User: A phenylalanine beside an arginine, near the end of a helix, marks this site on a hemerythrin-like domain-containing protein from Rhodospirillales. I have the target and a 93-residue helical minibinder.

Target: MQDGQAEMDGEHRIQVGLIAALERALEAGASADEVRALVEQLLDFTDVHFMSEMVLMRFAAYPDIGGHETEHDRLMEQLRRIQAGFDLGDSDVMMAESQVLRHLLVEHIRTHDLLFSQFMSTQAAPA

Starting binder: MRRRRSRRRRRYERQLDRLERRLEELIEEARQGDPDEADPLYEFMLAILRALIPRAERIIDSGDGEDAREIYKRLRQIYEKLFRMWREYNDDD

Predicted starting complex, target first:
Amino acid sequence: MQDGQAEMDGEHRIQVGLIAALERALEAGASADEVRALVEQLLDFTDVHFMSEMVLMRFAAYPDIGGHETEHDRLMEQLRRIQAGFDLGDSDVMMAESQVLRHLLVEHIRTHDLLFSQFMSTQAAPA
Amino acid sequence: MRRRRSRRRRRYERQLDRLERRLEELIEEARQGDPDEADPLYEFMLAILRALIPRAERIIDSGDGEDAREIYKRLRQIYEKLFRMWREYNDDD
């Protein structure tokens, strides 16, 4: 049994865990420095995760790279909204936008990443 | 087997170059930063590489072996560097 799916689930668990850590920090009234560090980690994690997906999609010649990039842009816009909330010192906005991000990320995983995984399982050797 | 076109290789090579550069930046930031804040970042970077390496192997097995072997080697080298840095962070001596 191949475990490539289990490895990807590990990455997604870390993404969700960072969102949850940000939400817990906001509820606990954590310092601006702690909140900033969590936002920066979330941005860095998401940036590298999307870059790694793009590497694989380009290498495999995945036909719907454009649809995946559109979903990535949508998720990055949510991160910018969280950052904007931080810049304003508005923890209620940050909490609301974090909850939207979590929902969109789960939907992205369930739909777009699954389609890519199915494409990879159908690839044949070059003639 | 006839392989083509520098155009296709150039696109994924650019993406791989971006990923390698970004990981090297994050490794350097983790090395210079607070060790207590670095550990989740190391774990994340290791998880990314653990997911990519088997996918590169699967692509090698499906036929475009030379490019996939180069990608695999570059990913393994980054993984080993990051794992050494992470192990040094967790050294209990």
């Amino acid at each position: 049994m191949q475990d490539g799916q289990a490895e990807m689930d590990g990455e997604h668990r870390i993404q969700v865990g960072l969102i949850a850590a940000l939400e817990r920090a906001l509820e606990a009234g954590a310092s601006a420095d702690e909140v900033r560090a969590l936002v920066e980690q979330l941005l860095d994690f998401t940036d590298v995760h999307f870059m790694s997906e793009m590497v694989l999609m380009r290498f495999a010649a995945y036909p719907d790279i454009g649809g995946h990039e559109t979903e990535h842009d949508r998720l990055m816009e949510q991160l910018r909204r969280i950052q904007a909330g931080f810049d304003l010192g508005d923890s209620d906005v940050m909490m609301a936008e974090s909850q939207v991000l979590r929902h969109l990320l789960v939907e992205h995983i369930r739909t777009h990443d699954l389609l890519f995984s199915q494409f990879m399982s159908t690839q044949a050797a070059p003639a | 087997m006839r392989r083509r076109r520098s155009r296709r290789r150039r696109r994924y090579e650019r993406q791989l170059d971006r990923l390698e550069r970004r990981l090297e930046e994050l490794i350097e930031e983790a090395r210079q930063g607070d060790p207590d804040e670095a550990d989740p970042l190391y774990e994340f970077m290791l998880a990314i590489l653990r997911a990519l390496i088997p996918r590169a192997e699967r692509i090698i097995d499906s036929g475009d072996g030379e490019d996939a072997r180069e990608i695999y080697k570059r990913l393994r080298q980054i993984y080993e560097k990051l794992f050494r840095m992470w192990r040094e962070y967790n050294d209990d001596d």

How should I read the results of swaps in the binder?

Expert: As predictions, since every structure and every effect here is computed, not measured. Each mutant is built from the best design so far and compared with it.

User: What happens with I48N, A51L and L52V, in the binder's second helix?

Expert: Ile48 rests on the target's Glu11, Val48 and His49, Leu52 meets its Ser52 and Leu56, and Ala51 grazes its Glu7, Met8 and Glu11. The mutant is predicted to bind worse, with no reliable pose. A polar side chain at 48 or a shorter one at 52 could weaken the central packing, but the effects can't be separated.

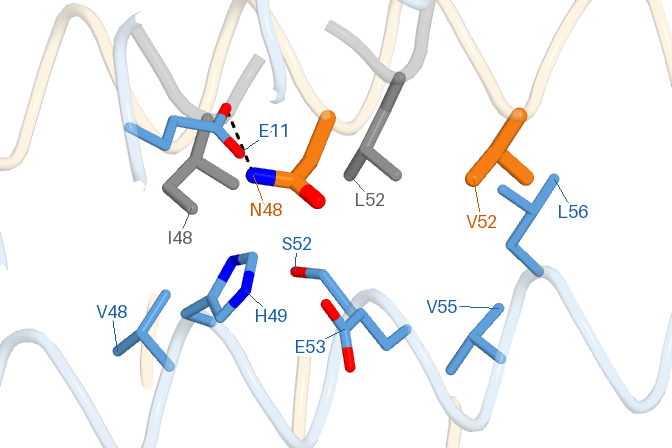
I48N and L52V near the target's Val48, His49, Ser52 and Leu56, with old side chains gray, new ones orange and target residues blue. Here and below, any dashes link polar atoms that lie close in one sampled model; the description keeps to bonds found in a majority of the models.

User: And Q15R, F44L and A68G, one in each helix?

Expert: Gln15 lies against the target's Val55, Phe44 covers its Ile14, Phe45 and Val48, and Ala68 brushes its Phe59. Together the swaps are expected to reduce affinity, and the binder's placement becomes uncertain. Leucine may cover less of the hydrophobic patch, or arginine may be repelled by the target's nearby Arg58.

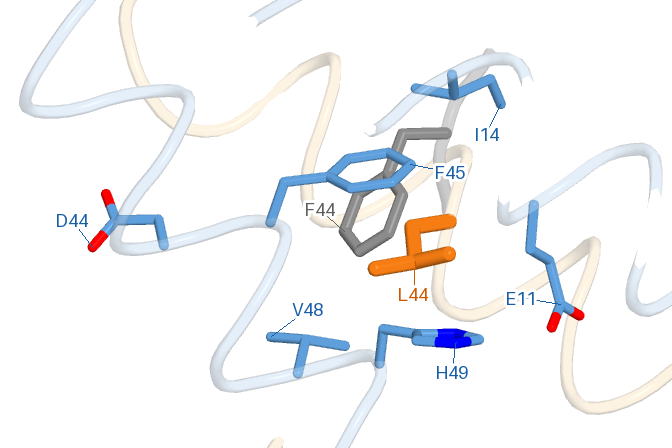
F44L beside the target's Ile14, Phe45 and Val48.

User: What about F44E alone?

Expert: This replaces the ring on that same patch, and it is predicted to impair binding. No dependable pose emerges. Glutamate probably suits these nonpolar neighbors poorly, since burying a charge is costly.

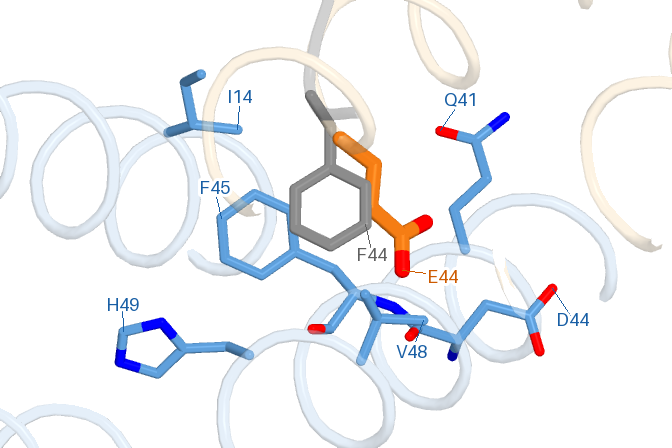
F44E overlaid on the earlier design's pose, near the target's Ile14, Phe45 and Val48.

User: How do R50I and G63D fare?

Expert: Arg50, in the second helix, only skims the target's Glu7, and Gly63 sits in a loop without lasting target contact. The result is a predicted loss, with the docking unresolved. Such sparse contacts don't explain it.

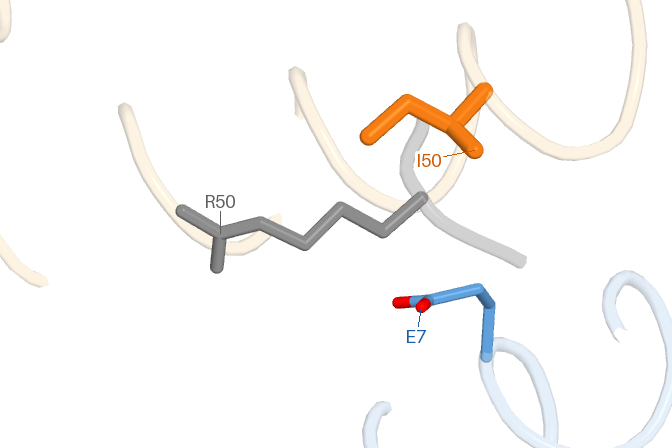
R50I near the target's Glu7.

User: And R50V with I59Q?

Expert: Besides Arg50, this changes Ile59, which leans on the target's Phe59 from late in the second helix. The pair is predicted to bind worse and has no trustworthy pose. Glutamine may be a poorer partner for the ring, though both mutants lacking Arg50 also give up a positive charge near an acidic surface.

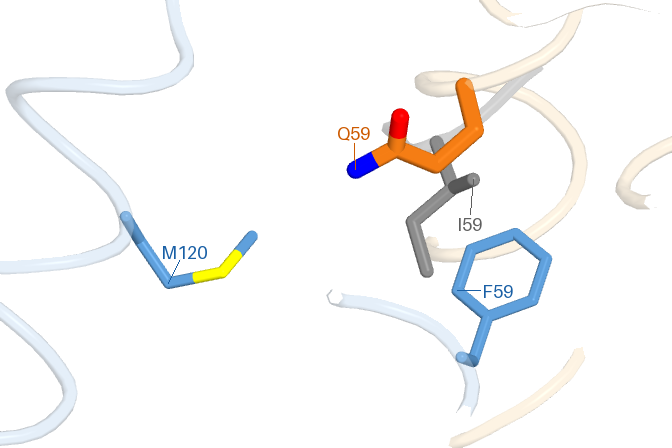
I59Q beside the target's Phe59 and Met120.

User: What do Q15D and P40I do?

Expert: Gln15, in the first helix, touches the target's Val55, while Pro40, early in the second, has no steady partner. These swaps are expected to enhance affinity, and the mutant becomes the best design so far. Asp15 forms a salt bridge with the target's Arg58, and Ile40 reaches its Phe45. Either the charge pairing or the added nonpolar contact could be responsible.

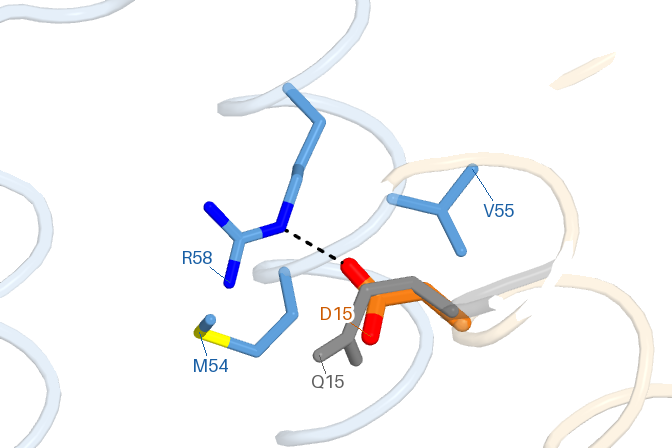
Q15D near the target's Met54, Val55 and Arg58.

User: What about R11Q, R22P and A56Q?

Expert: In the first helix, Arg11 lies against the target's like-charged Arg58, and Arg22 pairs with its Asp44 and Asp47 while touching its Val48 and Met51. Ala56, in the second, meets the target's Phe59. The mutant is predicted to bind far worse, with no clear pose. Proline is a natural suspect, since it removes the salt bridges and tends to disrupt helices, but the other swaps may contribute.

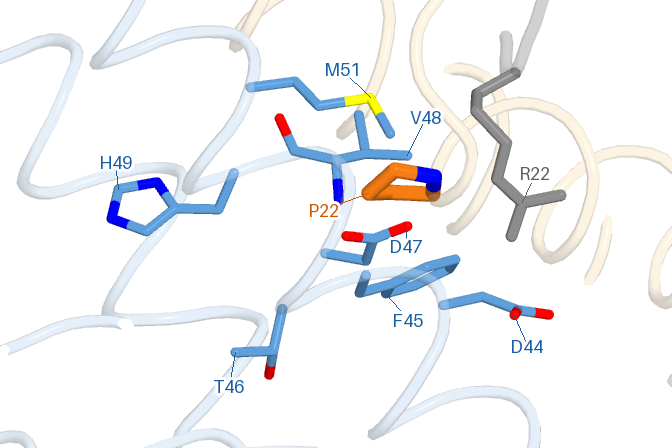
R22P overlaid on the earlier design's pose, near the target's Asp44, Asp47 and Met51.

User: And M45F?

Expert: Met45, in the second helix, makes no consistent contact with the target. The swap brings a large predicted gain and is carried forward. The new ring settles on the target's Asp44 and Val48, probably filling space that flexible methionine leaves open. Elsewhere, the binder's Leu16 reaches the target's Val55 and its Glu37 pairs with the target's Arg36, while its Arg22 loses the bridge to Asp44.

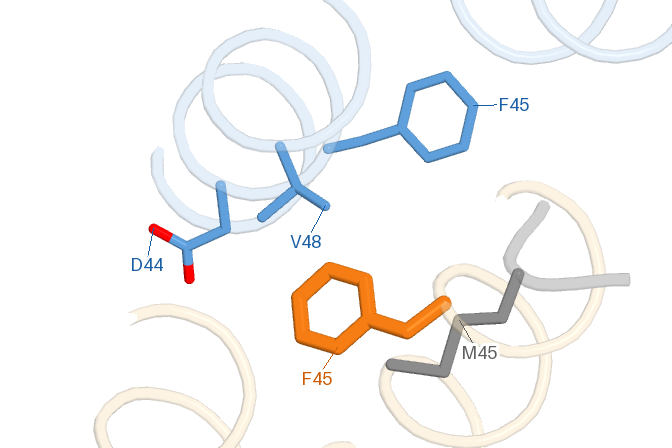
M45F beside the target's Asp44, Phe45 and Val48.

User: How about L41M and R55L, both in the second helix?

Expert: Leu41 touches the target's Asp44. Arg55 lies along the target's Met8 and Leu56 and forms a salt bridge with its Glu11. The swaps are predicted to impair binding severely, and the model finds no convincing arrangement. Losing a positive charge beside Glu11 is a plausible cause, though L41M clouds the reading.

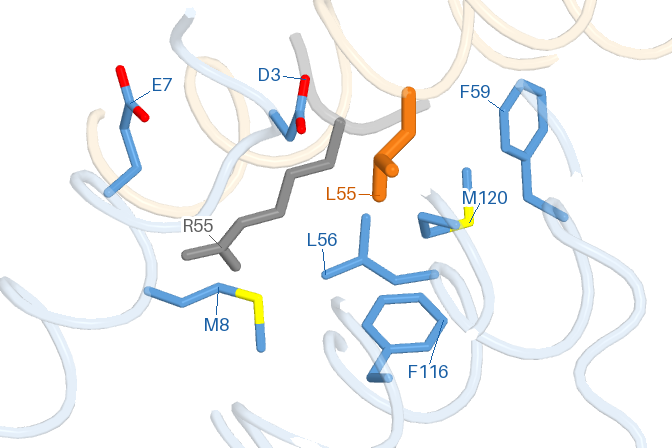
R55L near the target's Glu7, Met8 and Leu56.

User: What happens with Y12L, D15R and I71M?

Expert: In the first helix, Tyr12 contacts the target's Arg58 and Phe59 and hydrogen-bonds to the Arg58 backbone, while Asp15 pairs with that arginine. Ile71, in the third, touches the same Phe59. This combination is expected to reduce affinity sharply.

Leu12 and Met71 keep the packing, but the hydrogen bond is gone. Arg15 reaches the target's Met54 and Glu69, bridging to the latter, yet puts a positive charge beside Arg58. Repulsion would fit both mutants with arginine at 15, although neither isolates it.

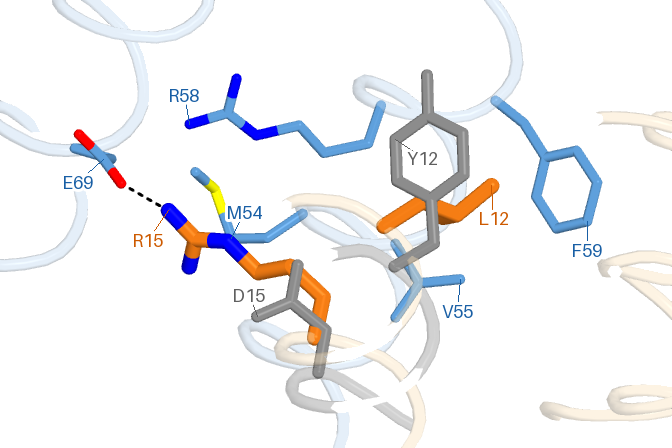
D15R and Y12L near the target's Arg58, Phe59 and Glu69.

User: And R22K with L26I, in the first helix?

Expert: Arg22 bridges to the target's Asp47 and rests on its Met51, and Leu26 touches its Asp44. The predicted loss is large. Lys22 and Ile26 keep those partners, so local contacts hardly explain it. Farther off, the binder's Glu37 and Arg55 lose their salt bridges, which may reflect a shift in how it sits.

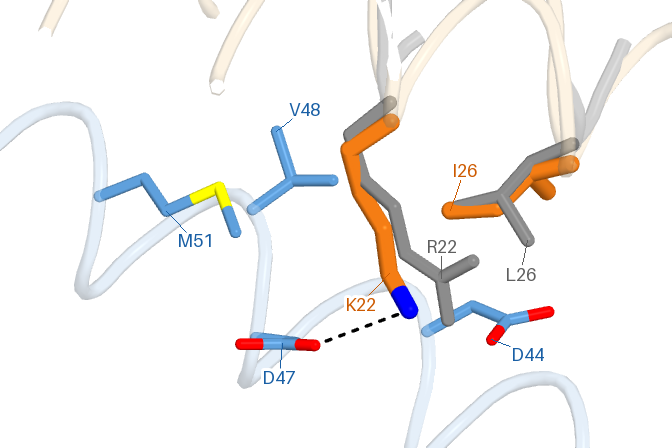
R22K and L26I near the target's Asp44, Asp47 and Met51.

User: What do A51N and R55K do?

Expert: Ala51 is just within reach of the target's Glu11, and Arg55 engages its Glu11, Met8 and Leu56. Predicted binding is about the same, so the best design so far stays. Asn51 hydrogen-bonds to Glu11, while Lys55 keeps only the Leu56 contact. The new bond may offset the lost salt bridge, or both swaps may matter little.

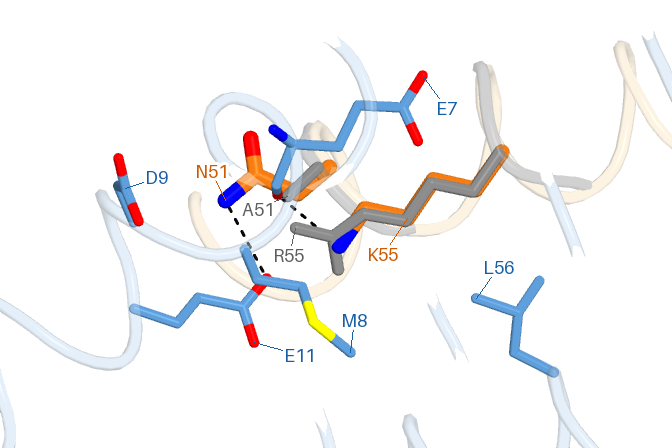
R55K and A51N near the target's Met8, Glu11 and Leu56.

User: How do L19V, R55Q and L75K fare?

Expert: Leu19, in the first helix, sits on the target's Met51, Arg55 has the partners just described, and Leu75, in the third, stays clear of the target. The mutant is predicted to bind much worse and cannot be placed reliably. Again position 55 loses its charge, but valine could also shorten the reach at 19, and lysine at 75 could unsettle the binder's fold.

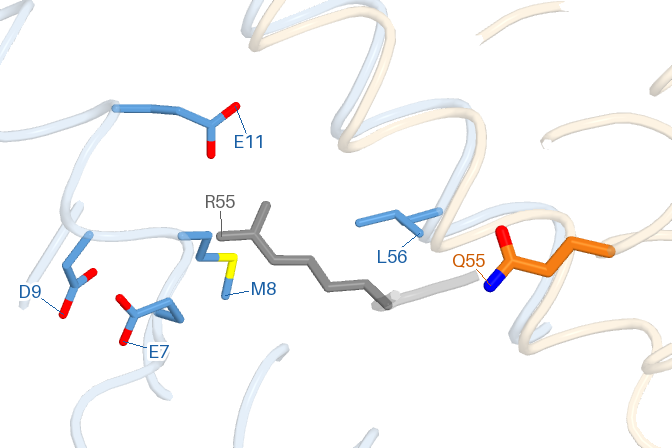
R55Q overlaid on the earlier design's pose, near the target's Met8, Glu11 and Leu56.

User: And L26I alone?

Expert: Leu26 lies against the target's Asp44, and the swap leaves predicted affinity essentially unchanged, so it isn't kept. Isoleucine holds the same contact. That suggests the earlier loss with R22K comes from the lysine or from the combination.

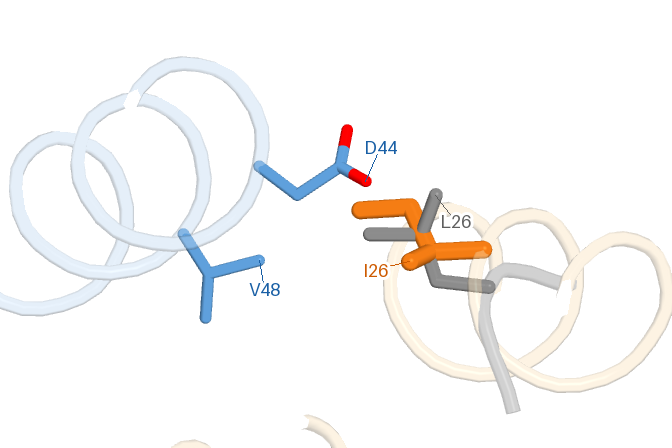
L26I beside the target's Asp44 and Val48.

User: What about F45H?

Expert: The binder's Phe45 covers the target's Asp44 and Val48. Histidine is predicted to impair binding greatly, leaving the pose uncertain. Its ring is smaller and more polar. With methionine also faring worse than phenylalanine, the position seems to favor a broad, nonpolar ring.

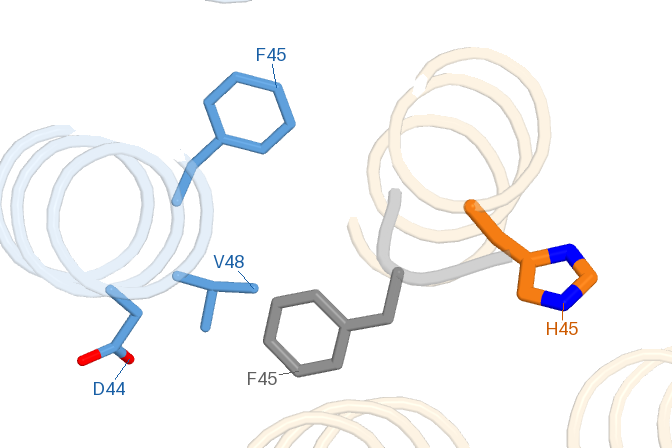
F45H beside the target's Asp44, Phe45 and Val48.

User: And R8L, A51N and I71G?

Expert: Arg8, in the first helix, has no regular target partner, Ala51 grazes the target's Glu11, and Ile71 touches its Phe59. The mutant is predicted to bind better and becomes the best design so far. Asn51 hydrogen-bonds to the target's Glu11 and to the backbone of its Glu7. Leu8 only brushes the target's Arg58 and Ala61, Gly71 barely reaches Phe59, and the binder's Tyr12 loses its hydrogen bond. Asn51's new bonds may help, but it gives no net gain alongside R55K and is never tested alone.

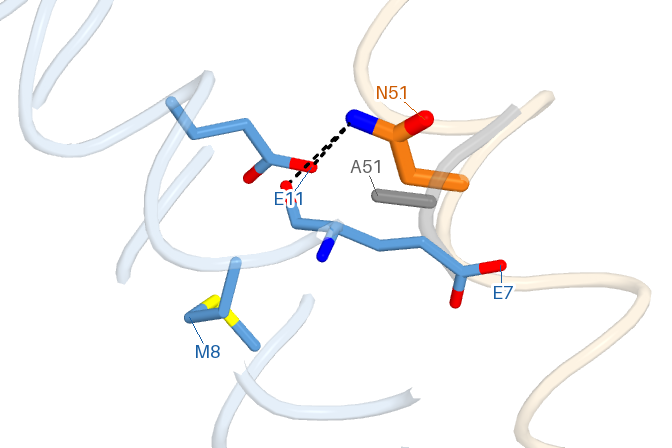
A51N near the target's Glu7, Met8 and Glu11.

User: Which design comes out best overall?

Expert: That one, carrying R8L, Q15D, P40I, M45F, A51N and I71G. It is predicted to bind far better than the start, with a confidently modelled interface.

Final binder: MRRRRSRLRRRYERDLDRLERRLEELIEEARQGDPDEADILYEFFLAILRNLIPRAERIIDSGDGEDAREGYKRLRQIYEKLFRMWREYNDDD

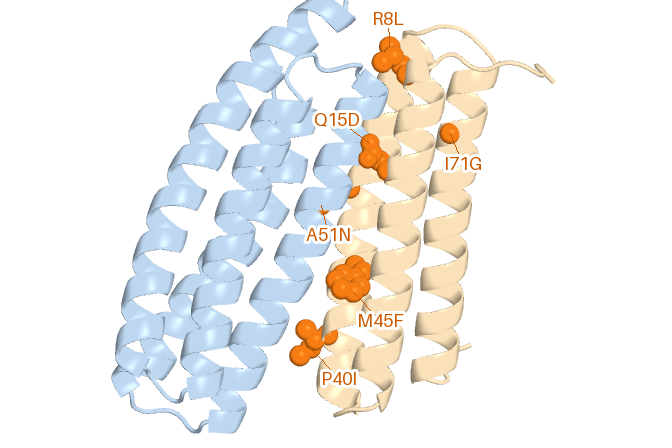
The final complex, with the target pale blue, the binder pale orange and side chains that differ from the start as orange spheres.

User: So what does this target want from a binder?

Expert: The predictions favor a nonpolar center on the binder's second helix. The firmest evidence, from single swaps, is for Phe44 over the target's Ile14, Leu18 and Phe45, and for the binder's Phe45 against the target's Asp44 and Val48. The binder's Ile48, Leu52 and Ile59 extend this packing toward the target's Leu56 and Phe59.

Around that center, combined swaps point more tentatively to matched polar groups: aspartate at 15 for the target's Arg58, arginine at 22 for its Asp47, asparagine at 51 for its Glu7 and Glu11, and a long, positive side chain at 55. Position 26 accepts leucine or isoleucine.

The predictions argue against glutamate at 44 and histidine at 45 and, less directly, against arginine at 15, proline or lysine at 22, and uncharged replacements at 50 or 55.